Mutations in an antibody Fv modelled against a nucleoside triphosphate pyrophosphohydrolase

The target was a nucleoside triphosphate pyrophosphohydrolase from Roseobacteraceae, possibly a single domain of it.

Target sequence: MTTTYEEFSGAKIALIEGTRVVTYLRDNKPEIPFPGLWDLAGGGQENSETPEQCALRETKEEFGLDIDASRVVWRERCQAFTDTTKHSYFLVAHITPTEIATICFGDEGQYWQMMEIEAFLSHPKAIPQLQERLARFLSSQNC

Starting heavy (HC) and light (LC) chains, each numbered sequentially: VH: QVQLLESGAVLARPGTSVKISCKASGFDFLYEFLHWVKQRPGQGLEWIGGNFFAKGVEMYDPKFQGRVTITADTSTSTVFMELSSLRSEDTAVYYCARSWESVLDYWGQGTLVTVSS VL: DIQMTQSPSSLSASVGDRVTITCKASQDIQILLSWYQQKPEKAPKSLIYYADVLLDGVPSRFSGSGSGTDYTLTISSLQPEDFATYYCLQSFEYPRTFGGGTKVEIK

Predicted structure:
Amino acid sequence: MTTTYEEFSGAKIALIEGTRVVTYLRDNKPEIPFPGLWDLAGGGQENSETPEQCALRETKEEFGLDIDASRVVWRERCQAFTDTTKHSYFLVAHITPTEIATICFGDEGQYWQMMEIEAFLSHPKAIPQLQERLARFLSSQNC
Amino acid sequence: QVQLLESGAVLARPGTSVKISCKASGFDFLYEFLHWVKQRPGQGLEWIGGNFFAKGVEMYDPKFQGRVTITADTSTSTVFMELSSLRSEDTAVYYCARSWESVLDYWGQGTLVTVSS
Amino acid sequence: DIQMTQSPSSLSASVGDRVTITCKASQDIQILLSWYQQKPEKAPKSLIYYADVLLDGVPSRFSGSGSGTDYTLTISSLQPEDFATYYCLQSFEYPRTFGGGTKVEIK
């Protein structure tokens, strides 16, 4: 019996405006993964969500942004690092200054910021898989 | 096919500089993380630094900060590493390598730098 | 900086033996660990990333395991071509750091 959905560990999304990306600093709690590191929007799959539904639900929860799935311009299926028996997804969408102005940061994490992509890519305390996955998106745009 | 071809062995004197090269083919090196790794004779591997040239990103181990300069020539798809104020402990093989998912998946063949009077 | 302690520094084994190499990190590295094989006068070759995921073309006799601070590379049945020095690398933070290496020799 085949289902209409894929079980995956989670989805992350780079929300880009110009040269900047939405980031947040994870809580510095020893019991969570990647404590105190800079992270992107996203999280674990719930129910039978698609990768886009997952990432955009988390974006709404974490940042108060309501972004339609048609805005996603990049989707990469990746090796999951929280459960190496599964896959995860890395997505990209472009957002506007008006949307940034509406951001209302939730309770997960210390604080958020629009970070220069260059700064995120070189940050010593950013989640390293996300640095490399964002770099692959940038490479895909070079042609 | 991805390839990283390094320049040939170099003999240098203490106190001088050396500049070695790593020519990339089969991928756009400006849009990949590229790293340099040092290995002294009979010893282990030591990370030096890395770059993402398209965005001007650079990272160095503090032990090499100030003595290592990494540049690129886009017209020849070549990365250069310059090591200044050479000392005998700089005698080593120097590798360039591409990073993918935080693993160094493709390596140059290595450049031996020998520092002696 | 994260210290990577690799053991043993060397070992001797026979063809067909099971070989186990360990790396211990000075802090939790969240499975962001890769394994490399280096033969004399050659560049290293990557074997495993994310602690236990084999790269394409790596023989299935190689496997990895671990979490937190403790990680293991296993060769289930040593072959003549497996004589080499093995290194782990943590990629949890910059600077990246290698373990000291394990030289595997045939008796």
């Amino acid at each position: 019996m085949t289902t209409t959905y894929e079980e995956f560990s989670g989805a992350k999304i780079a929300l880009i405006e110009g040269t900047r990306v939405v980031t947040y600093l994870r809580d510095n709690k020893p019991e969570i993964p990647f404590p105190g590191l800079w992270d992107l929007a996203g999280g674990g799959q719930e129910n039978s969500e698609t990768p886009e539904q997952c990432a955009l639900r988390e974006t709404k929860e974490e940042f108060g942004l309501d972004i339609d799935a048609s805005r996603v311009v990049w989707r990469e299926r990746c090796q999951a690092f929280t459960d190496t028996t599964k896959h995860s997804y890395f997505l990209v969408a472009h957002i506007t200054p008006t949307e940034i102005a509406t951001i209302c940061f939730g309770d997960e994490g210390q604080y958020w910021q629009m970070m220069e992509i260059e700064a995120f890519l070189s940050h010593p305390k950013a989640i390293p898989q996300l640095q490399e996955r964002l770099a692959r998106f940038l490479s895909s745009q070079n042609c | 096919q991805v390839q990283l071809l390094e320049s040939g062995a170099v003999l240098a004197r203490p106190g001088t500089s050396v500049k070695i090269s790593c020519k990339a083919s089969g991928f756009d090196f400006l849009y990949e993380f590229l790293h340099w790794v040092k290995q002294r004779p009979g010893q282990g591997l030591e990370w030096i630094g890395g770059n993402f040239f398209a965005k001007g990103v650079e990272m160095y181990d503090p032990k090499f900060q100030g003595r290592v300069t990494i540049t690129a020539d886009t017209s020849t798809s070549t990365v250069f590493m310059e090591l200044s104020s050479l000392r005998s402990e700089d005698t080593a093989v120097y590798y360039c390598a591409r990073s993918w998912e935080s693993v160094l998946d493709y390596w140059g063949q290595g450049t031996l730098v020998t520092v002696s009077s | 900086d994260i210290q990577m302690t690799q053991s043993p520094s060397s070992l001797s084994a026979s063809v067909g033996d099971r070989v186990t190499i360990t790396c211990k990190a000075s802090q939790d590295i969240q499975i962001l660990l890769s394994w490399y094989q280096q033969k004399p006068e050659k560049a290293p070759k990557s074997l495993i990333y994310y602690a236990d995921v084999l790269l394409d073309g790596v023989p299935s006799r190689f496997s990895g395991s671990g979490s937190g601070t403790d990680y293991t590379l296993t060769i289930s049945s040593l072959q003549p071509e497996d004589f080499a020095t093995y290194y782990c690398l943590q990629s949890f933070e910059y600077p990246r750091t290698f373990g000291g290496g394990t030289k595997v020799e045939i008796k």

All structures and changes in binding described here were predicted by computation, and none was measured.

Step 1. LC S91R replaced a CDR-L3 serine that only grazed target Pro128. The predicted binding verdict was steady, and the starting design remained the reference. Arg91 rested against Pro128 and hydrogen-bonded to target Gln131, while LC Tyr50 lost contact with target Gln129. That loss, or the cost of ordering a long, flexible side chain, may have offset the gains.

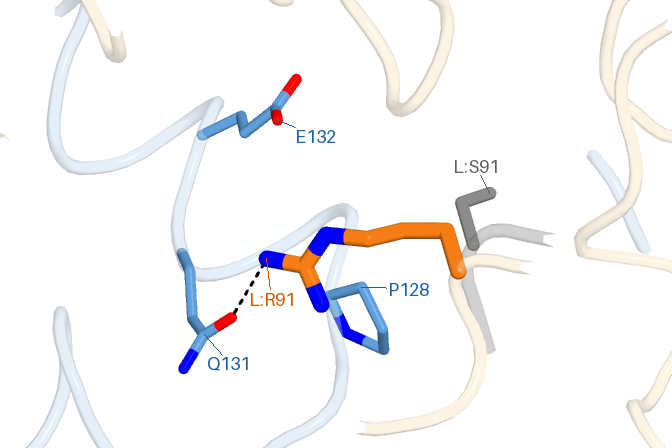
LC S91R is shown with target Pro128, Gln131 and Glu132, with the old side chain gray, the new one orange and target residues blue. The close-ups each come from a single predicted structure, whose polar contacts are dashed; some don't hold up in repeat predictions, and the text doesn't count them.

Step 2. LC V53N changed a CDR-L2 valine that lay against target Gln79, in a strand, and Thr84, in a loop. Compared with the reference, predicted binding was weaker. Asn53 kept the same neighbours, and HC Tyr31 gained a hydrogen bond to target Asn142. Even polar residues offer nonpolar carbon surfaces, and an amide probably covered these less favorably than valine, giving up water without finding a hydrogen-bond partner on the target.

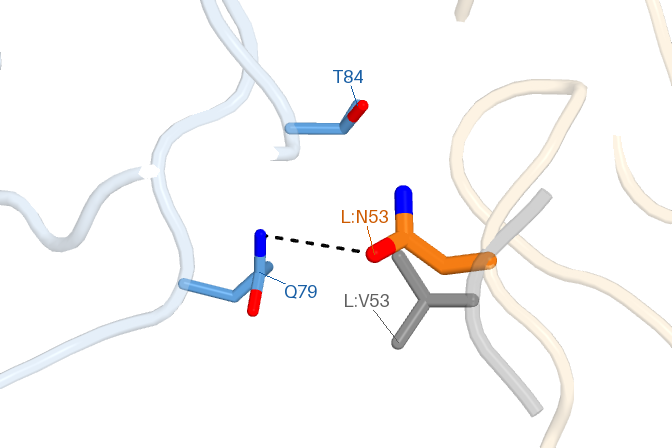
LC V53N is shown beside target Gln79 and Thr84.

Step 3. HC F52L/S99D altered a CDR-H2 phenylalanine that covered the target's helical residues Leu121, Ala135 and Leu138, and a CDR-H3 serine that hydrogen-bonded to target Glu132. The pair left the Fv a far weaker binder in the prediction. Leu52 reached only Leu121, and Asp99 placed a negative charge close to that of Glu132. Reduced hydrophobic coverage and charge repulsion were both plausible causes, but their shares could not be separated.

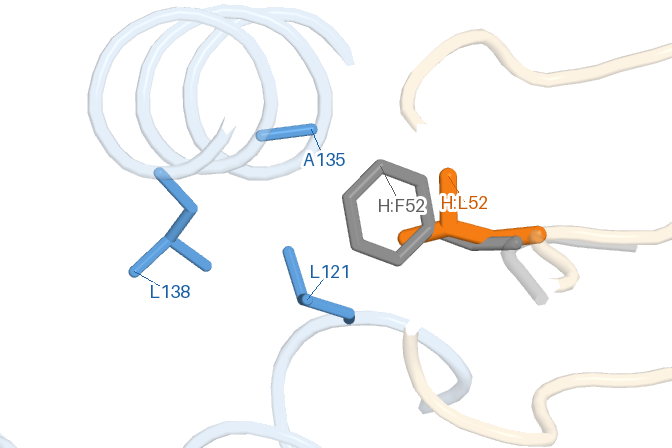
HC F52L is shown with target Leu121, Ala135 and Leu138.

Step 4. HC S102T/LC D52N changed a CDR-H3 serine with a backbone hydrogen bond to target Glu132, and a CDR-L2 aspartate that touched and hydrogen-bonded to target Thr84. The Fv ended up binding better in the model and became the reference. Thr102 preserved the backbone bond and, with its extra methyl group, also met target Pro128 and Gln129, although LC Tyr50 lost Gln129. Asn52 retained the interactions with Thr84 without carrying a charge. Closer packing, easier desolvation or both could have accounted for the gain.

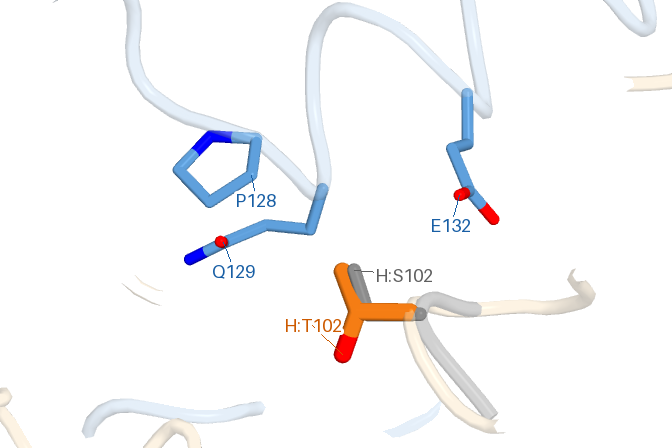
HC S102T is shown with target Pro128, Gln129 and Glu132.

Step 5. LC Y50T/E93Q replaced a CDR-L2 tyrosine that lay against target Gln79 and Phe81 and, in this reference, hydrogen-bonded to Arg133, along with a CDR-L3 glutamate salt-bridged to target Lys125. Predicted affinity was compromised. Thr50 made no lasting target contact, Gln93 merely brushed Pro124 and Lys125, and the framework residue LC Tyr49 lost Gln79. Threonine was probably too short to substitute for the ring, though the loss of the salt bridge may also have contributed.

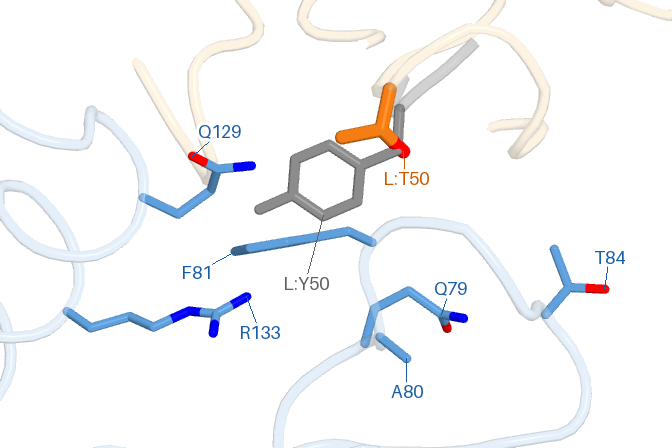
LC Y50T is shown with target Gln79, Ala80, Phe81, Thr84, Gln129 and Arg133.

Step 6. LC Y50R/V53S exchanged the same tyrosine, which spanned target Gln79, Phe81 and Arg133, and the valine resting on Gln79 and Thr84. The computed effect, relative to the reference, was to reduce binding. Arg50 hydrogen-bonded to Gln79 and reached Thr84, but brought its positive charge near Arg133, while Ser53 scarcely met the valine's former partners. LC Ile31 shifted from target Phe81 to Thr82, LC Leu32 lost target Phe34, and LC Tyr49 lost Gln79. Repulsion and looser packing together offered a likely explanation, with neither mutation tested alone.

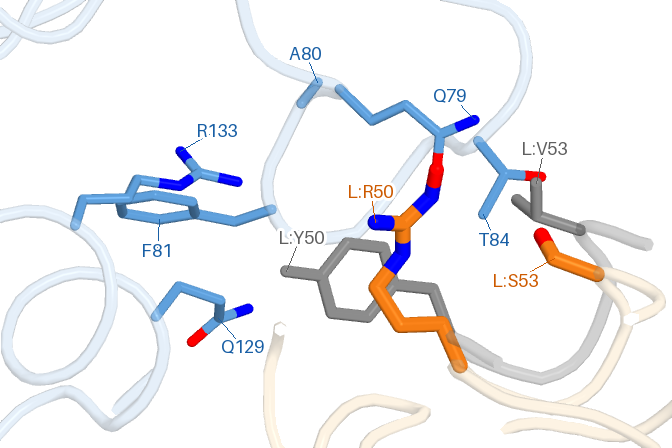
LC Y50R/V53S is shown with target Gln79, Ala80, Phe81, Thr84, Gln129 and Arg133.

Step 7. LC E93L put leucine in place of the glutamate that formed a salt bridge with Lys125, in a target loop. The predicted verdict on binding was an improvement, and this variant became the reference. Leu93 settled against the same lysine. Exposed salt bridges often contribute little because both charges are already well hydrated, and contact with the lysine's hydrocarbon stem may have been worth more. The result suggested that Tyr50 had been the costlier loss in step 5, although glutamine at position 93 was never tested alone.

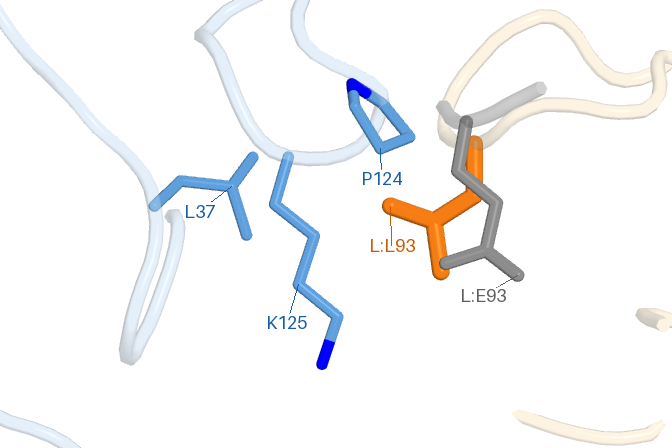
LC E93L is shown with target Leu37, Pro124 and Lys125.

Step 8. LC Y94K replaced a CDR-L3 tyrosine in marginal contact with target Pro124 and Gln131. Against the reference, modelled binding was about equivalent, and the tyrosine was kept. Lys94 formed a hydrogen bond to Gln131. As in step 1, a new bond to this glutamine brought no clear benefit, perhaps because water satisfied it about as well.

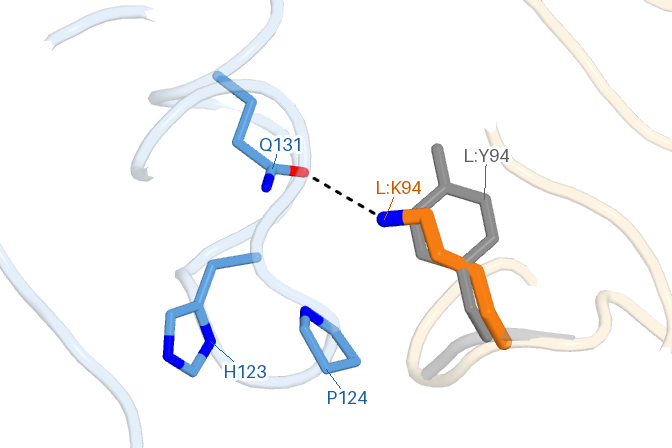
LC Y94K is shown with target His123, Pro124 and Gln131.

Step 9. HC T102S/LC N52D reversed step 4 with LC Leu93 now present. Thr102 had touched target Pro128 and Gln129 and bonded through its backbone to Glu132, while Asn52 had touched and hydrogen-bonded to target Thr84. The reversal left the Fv a much weaker predicted binder. The hydrogen bonds survived, but Ser102 no longer packed against Pro128 or Gln129, and the return of LC Tyr50 to Gln129 evidently did not compensate. This supported the value of the Thr102 and Asn52 pair, again without showing which mattered more.

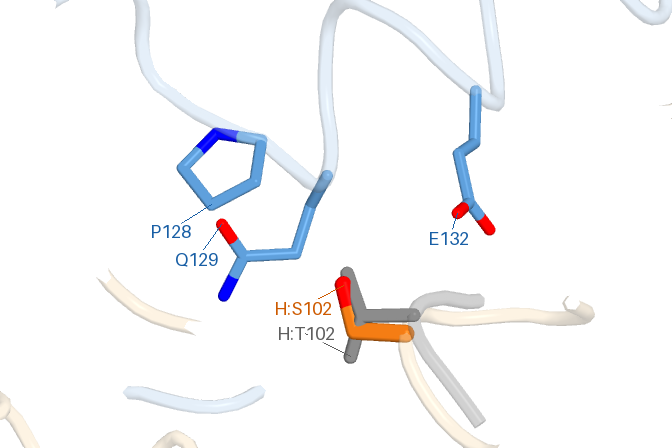
HC T102S is shown with target Pro128, Gln129 and Glu132.

Step 10. HC Y31L changed a CDR-H1 tyrosine that lay along Leu138, Ser139 and Asn142 in a target helix. With this mutation, the Fv was expected to bind worse. Leu31 stayed in touch with Ser139 and Asn142 but not with Leu138. The broad ring probably reached hydrophobic surface that the shorter, branched side chain could not.

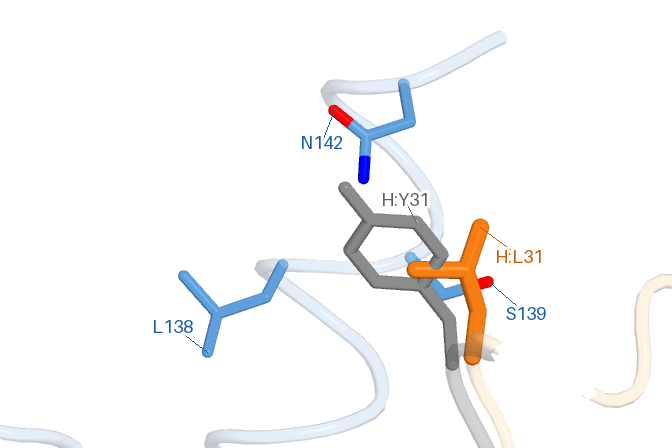
HC Y31L is shown with target Leu138, Ser139 and Asn142.

Step 11. HC E101F/LC I31H replaced a CDR-H3 glutamate, which made salt bridges with target Arg133 and Arg136 and a backbone hydrogen bond to Glu132, and a CDR-L1 isoleucine resting on target Phe81. Predicted affinity was severely compromised. The variant could not be placed reliably on the target, so its contacts were unknown. Exchanging the arginines' counter-charge for a bulky ring was a plausible cause, but the more polar histidine could also have disturbed the contact with Phe81.

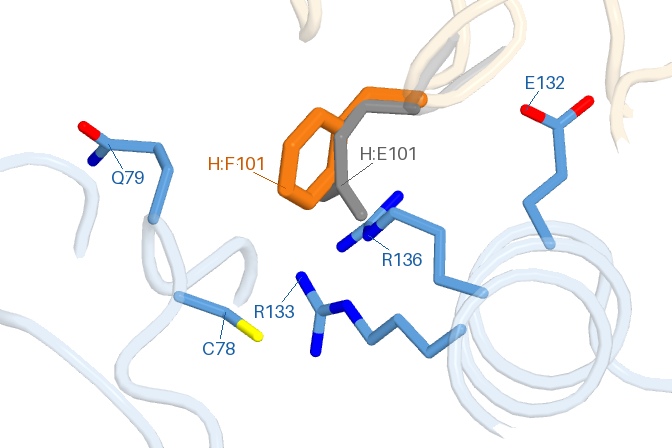
HC E101F, laid onto the earlier design's pose, is shown with target Cys78, Gln79, Glu132, Arg133 and Arg136.

Step 12. HC V57T changed a CDR-H2 valine in contact with the target's helical residues Glu118, Leu121 and Ser122. What it did to predicted binding was improve it, and the variant became the reference. Thr57 touched only Ser122, and HC Tyr31 lost contact with target Asn142, so the contacts did not explain the gain. A hydroxyl in place of a methyl may simply have suited this partly polar site.

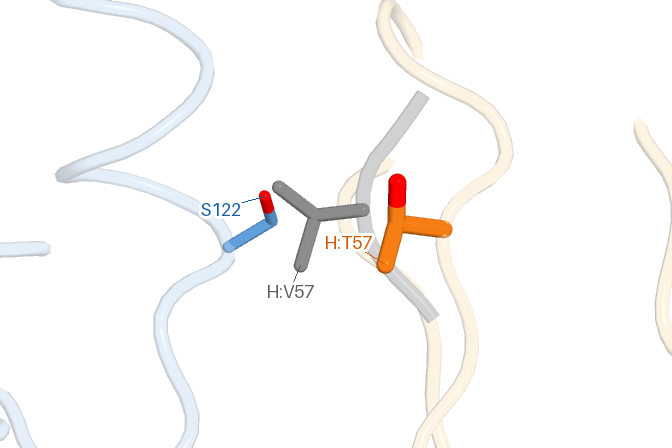
HC V57T is shown beside target Ser122, with the old binder laid onto the new pose.

Step 13. HC L30G/LC V53I altered a CDR-H1 leucine that just reached target Asn142 and the valine lying against target Gln79 and Thr84. The computed verdict was steady, and neither mutation was carried forward. Gly30 had no persistent target contact, Ile53 kept the valine's partners, and LC Tyr49 lost Gln79. Unless opposing effects cancelled, position 53 accepted a slightly larger branched hydrocarbon, in contrast to the amide of step 2.

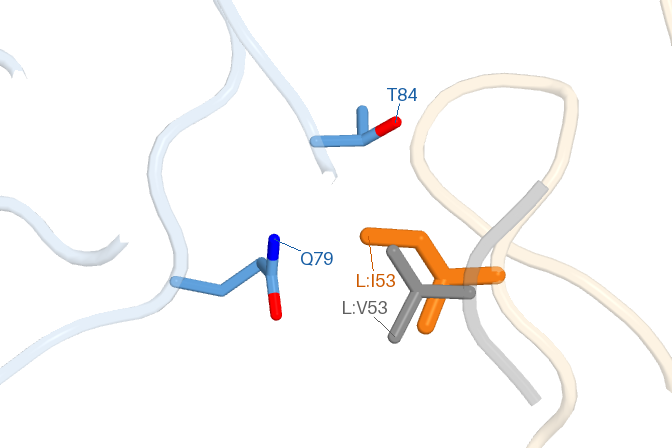
LC V53I is shown beside target Gln79 and Thr84.

Step 14. HC L30Y introduced tyrosine in place of the same leucine at the fringe of target Asn142. Predicted binding was weaker than that of the reference. Tyr30 found no stable contact with the target, but other contacts shifted. HC Tyr31 exchanged target Leu138 for Asn142, HC Lys55 gained Leu138, HC Thr57 gained Leu121, and HC Glu101 lost its packing against Arg133. The ring may have acted indirectly by displacing its neighbours, although these mixed changes gave no clear explanation.

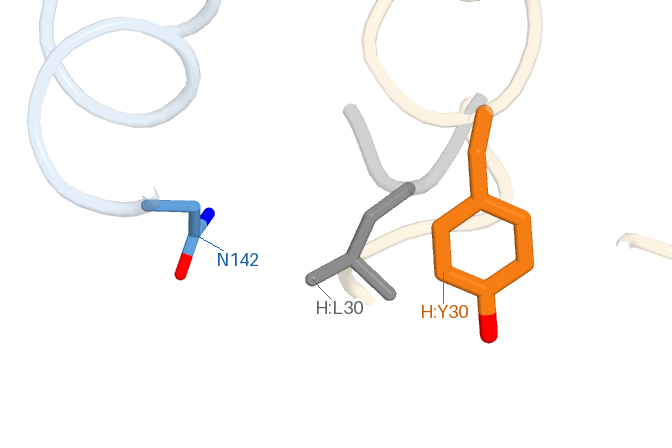
HC L30Y is shown with target Asn142.

Step 15. HC A54L/E58S changed two CDR-H2 residues, neither of which had a consistent contact with the target. The pair made the Fv a stronger binder in the model and was adopted as the reference. Leu54 only skimmed target Glu118, Ser58 stayed clear of the target, and HC Glu101 lost its packing against Arg133. Direct contacts did not account for the result. A change in loop shape, or less negative charge facing the region around Glu118, was possible, but neither mutation could be credited alone.

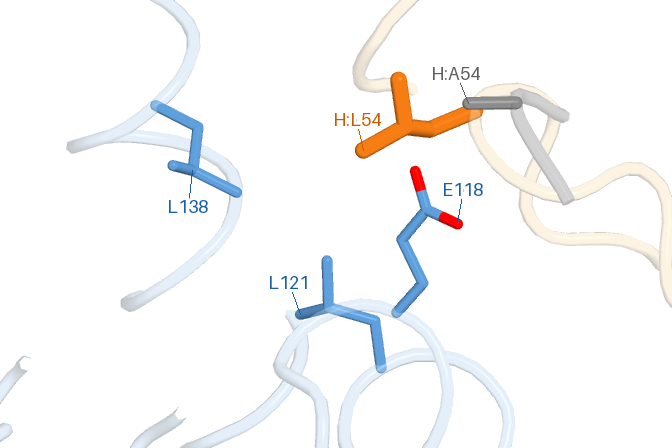
HC A54L is shown with target Glu118, Leu121 and Leu138.

Step 16. LC F92L replaced a CDR-L3 phenylalanine that lay against target Phe34, in a loop, and Leu37, in a strand. The Fv ended up with predicted binding about as good as before, and the reference was retained. Leu92 kept Phe34 and lost Leu37, suggesting that hydrophobic contact with Phe34 supplied most of this position's contribution.

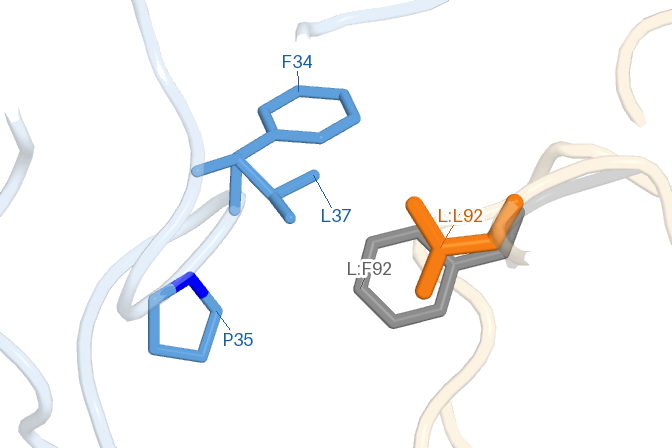
LC F92L is shown with target Phe34, Pro35 and Leu37.

The best design was the reference from step 15, carrying HC A54L/V57T/E58S/S102T and LC D52N/E93L. It was predicted to bind far better than the starting design, and its interface was modelled with confidence.

Final sequences: VH: QVQLLESGAVLARPGTSVKISCKASGFDFLYEFLHWVKQRPGQGLEWIGGNFFLKGTSMYDPKFQGRVTITADTSTSTVFMELSSLRSEDTAVYYCARSWETVLDYWGQGTLVTVSS VL: DIQMTQSPSSLSASVGDRVTITCKASQDIQILLSWYQQKPEKAPKSLIYYANVLLDGVPSRFSGSGSGTDYTLTISSLQPEDFATYYCLQSFLYPRTFGGGTKVEIK

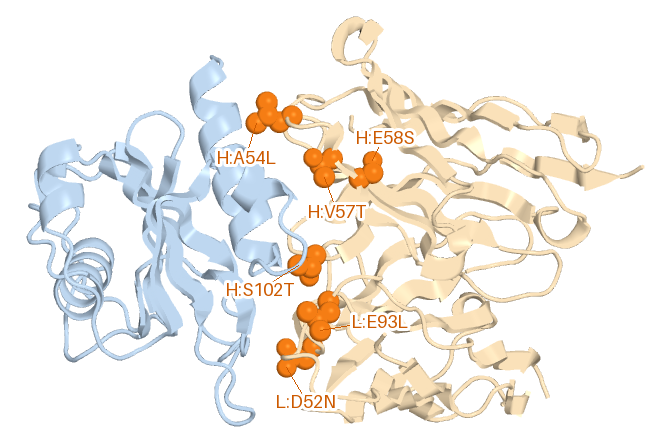
The whole final complex is shown with the target pale blue, the binder pale orange and the side chains that differ from the start as orange spheres.

Taken together, the predictions favored a polar CDR-H3 at the target's charged helical surface. HC Ser99 and the backbones of Glu101 and Thr102 hydrogen-bonded to target Glu132, while the Glu101 carboxylate paired with Arg133 and Arg136. Threonine at HC 102 added packing against target Pro128 and Gln129, and was favored jointly with a neutral amide at LC 52, bonded to target Thr84.

Around this center, the models favored aromatic rings at HC 31, along target Leu138 to Asn142, and probably at HC 52, against target Leu121, and LC 50, against target Gln79 and Phe81. Branched hydrocarbons suited LC 53 and LC 93, although Leu93 made no firm target contact in the final model, and either phenylalanine or leucine served at LC 92, against target Phe34. Threonine at HC 57 and the pairing of HC Leu54 with Ser58 were favored for less evident reasons.

The predictions argued against asparagine at LC 53, tyrosine at HC 30 and leucine at HC 31. On the evidence of paired mutations, they also discouraged an acid beside target Glu132, a base beside Arg133 and removal of HC Glu101. Additional hydrogen bonds to target Gln131 offered no clear predicted advantage.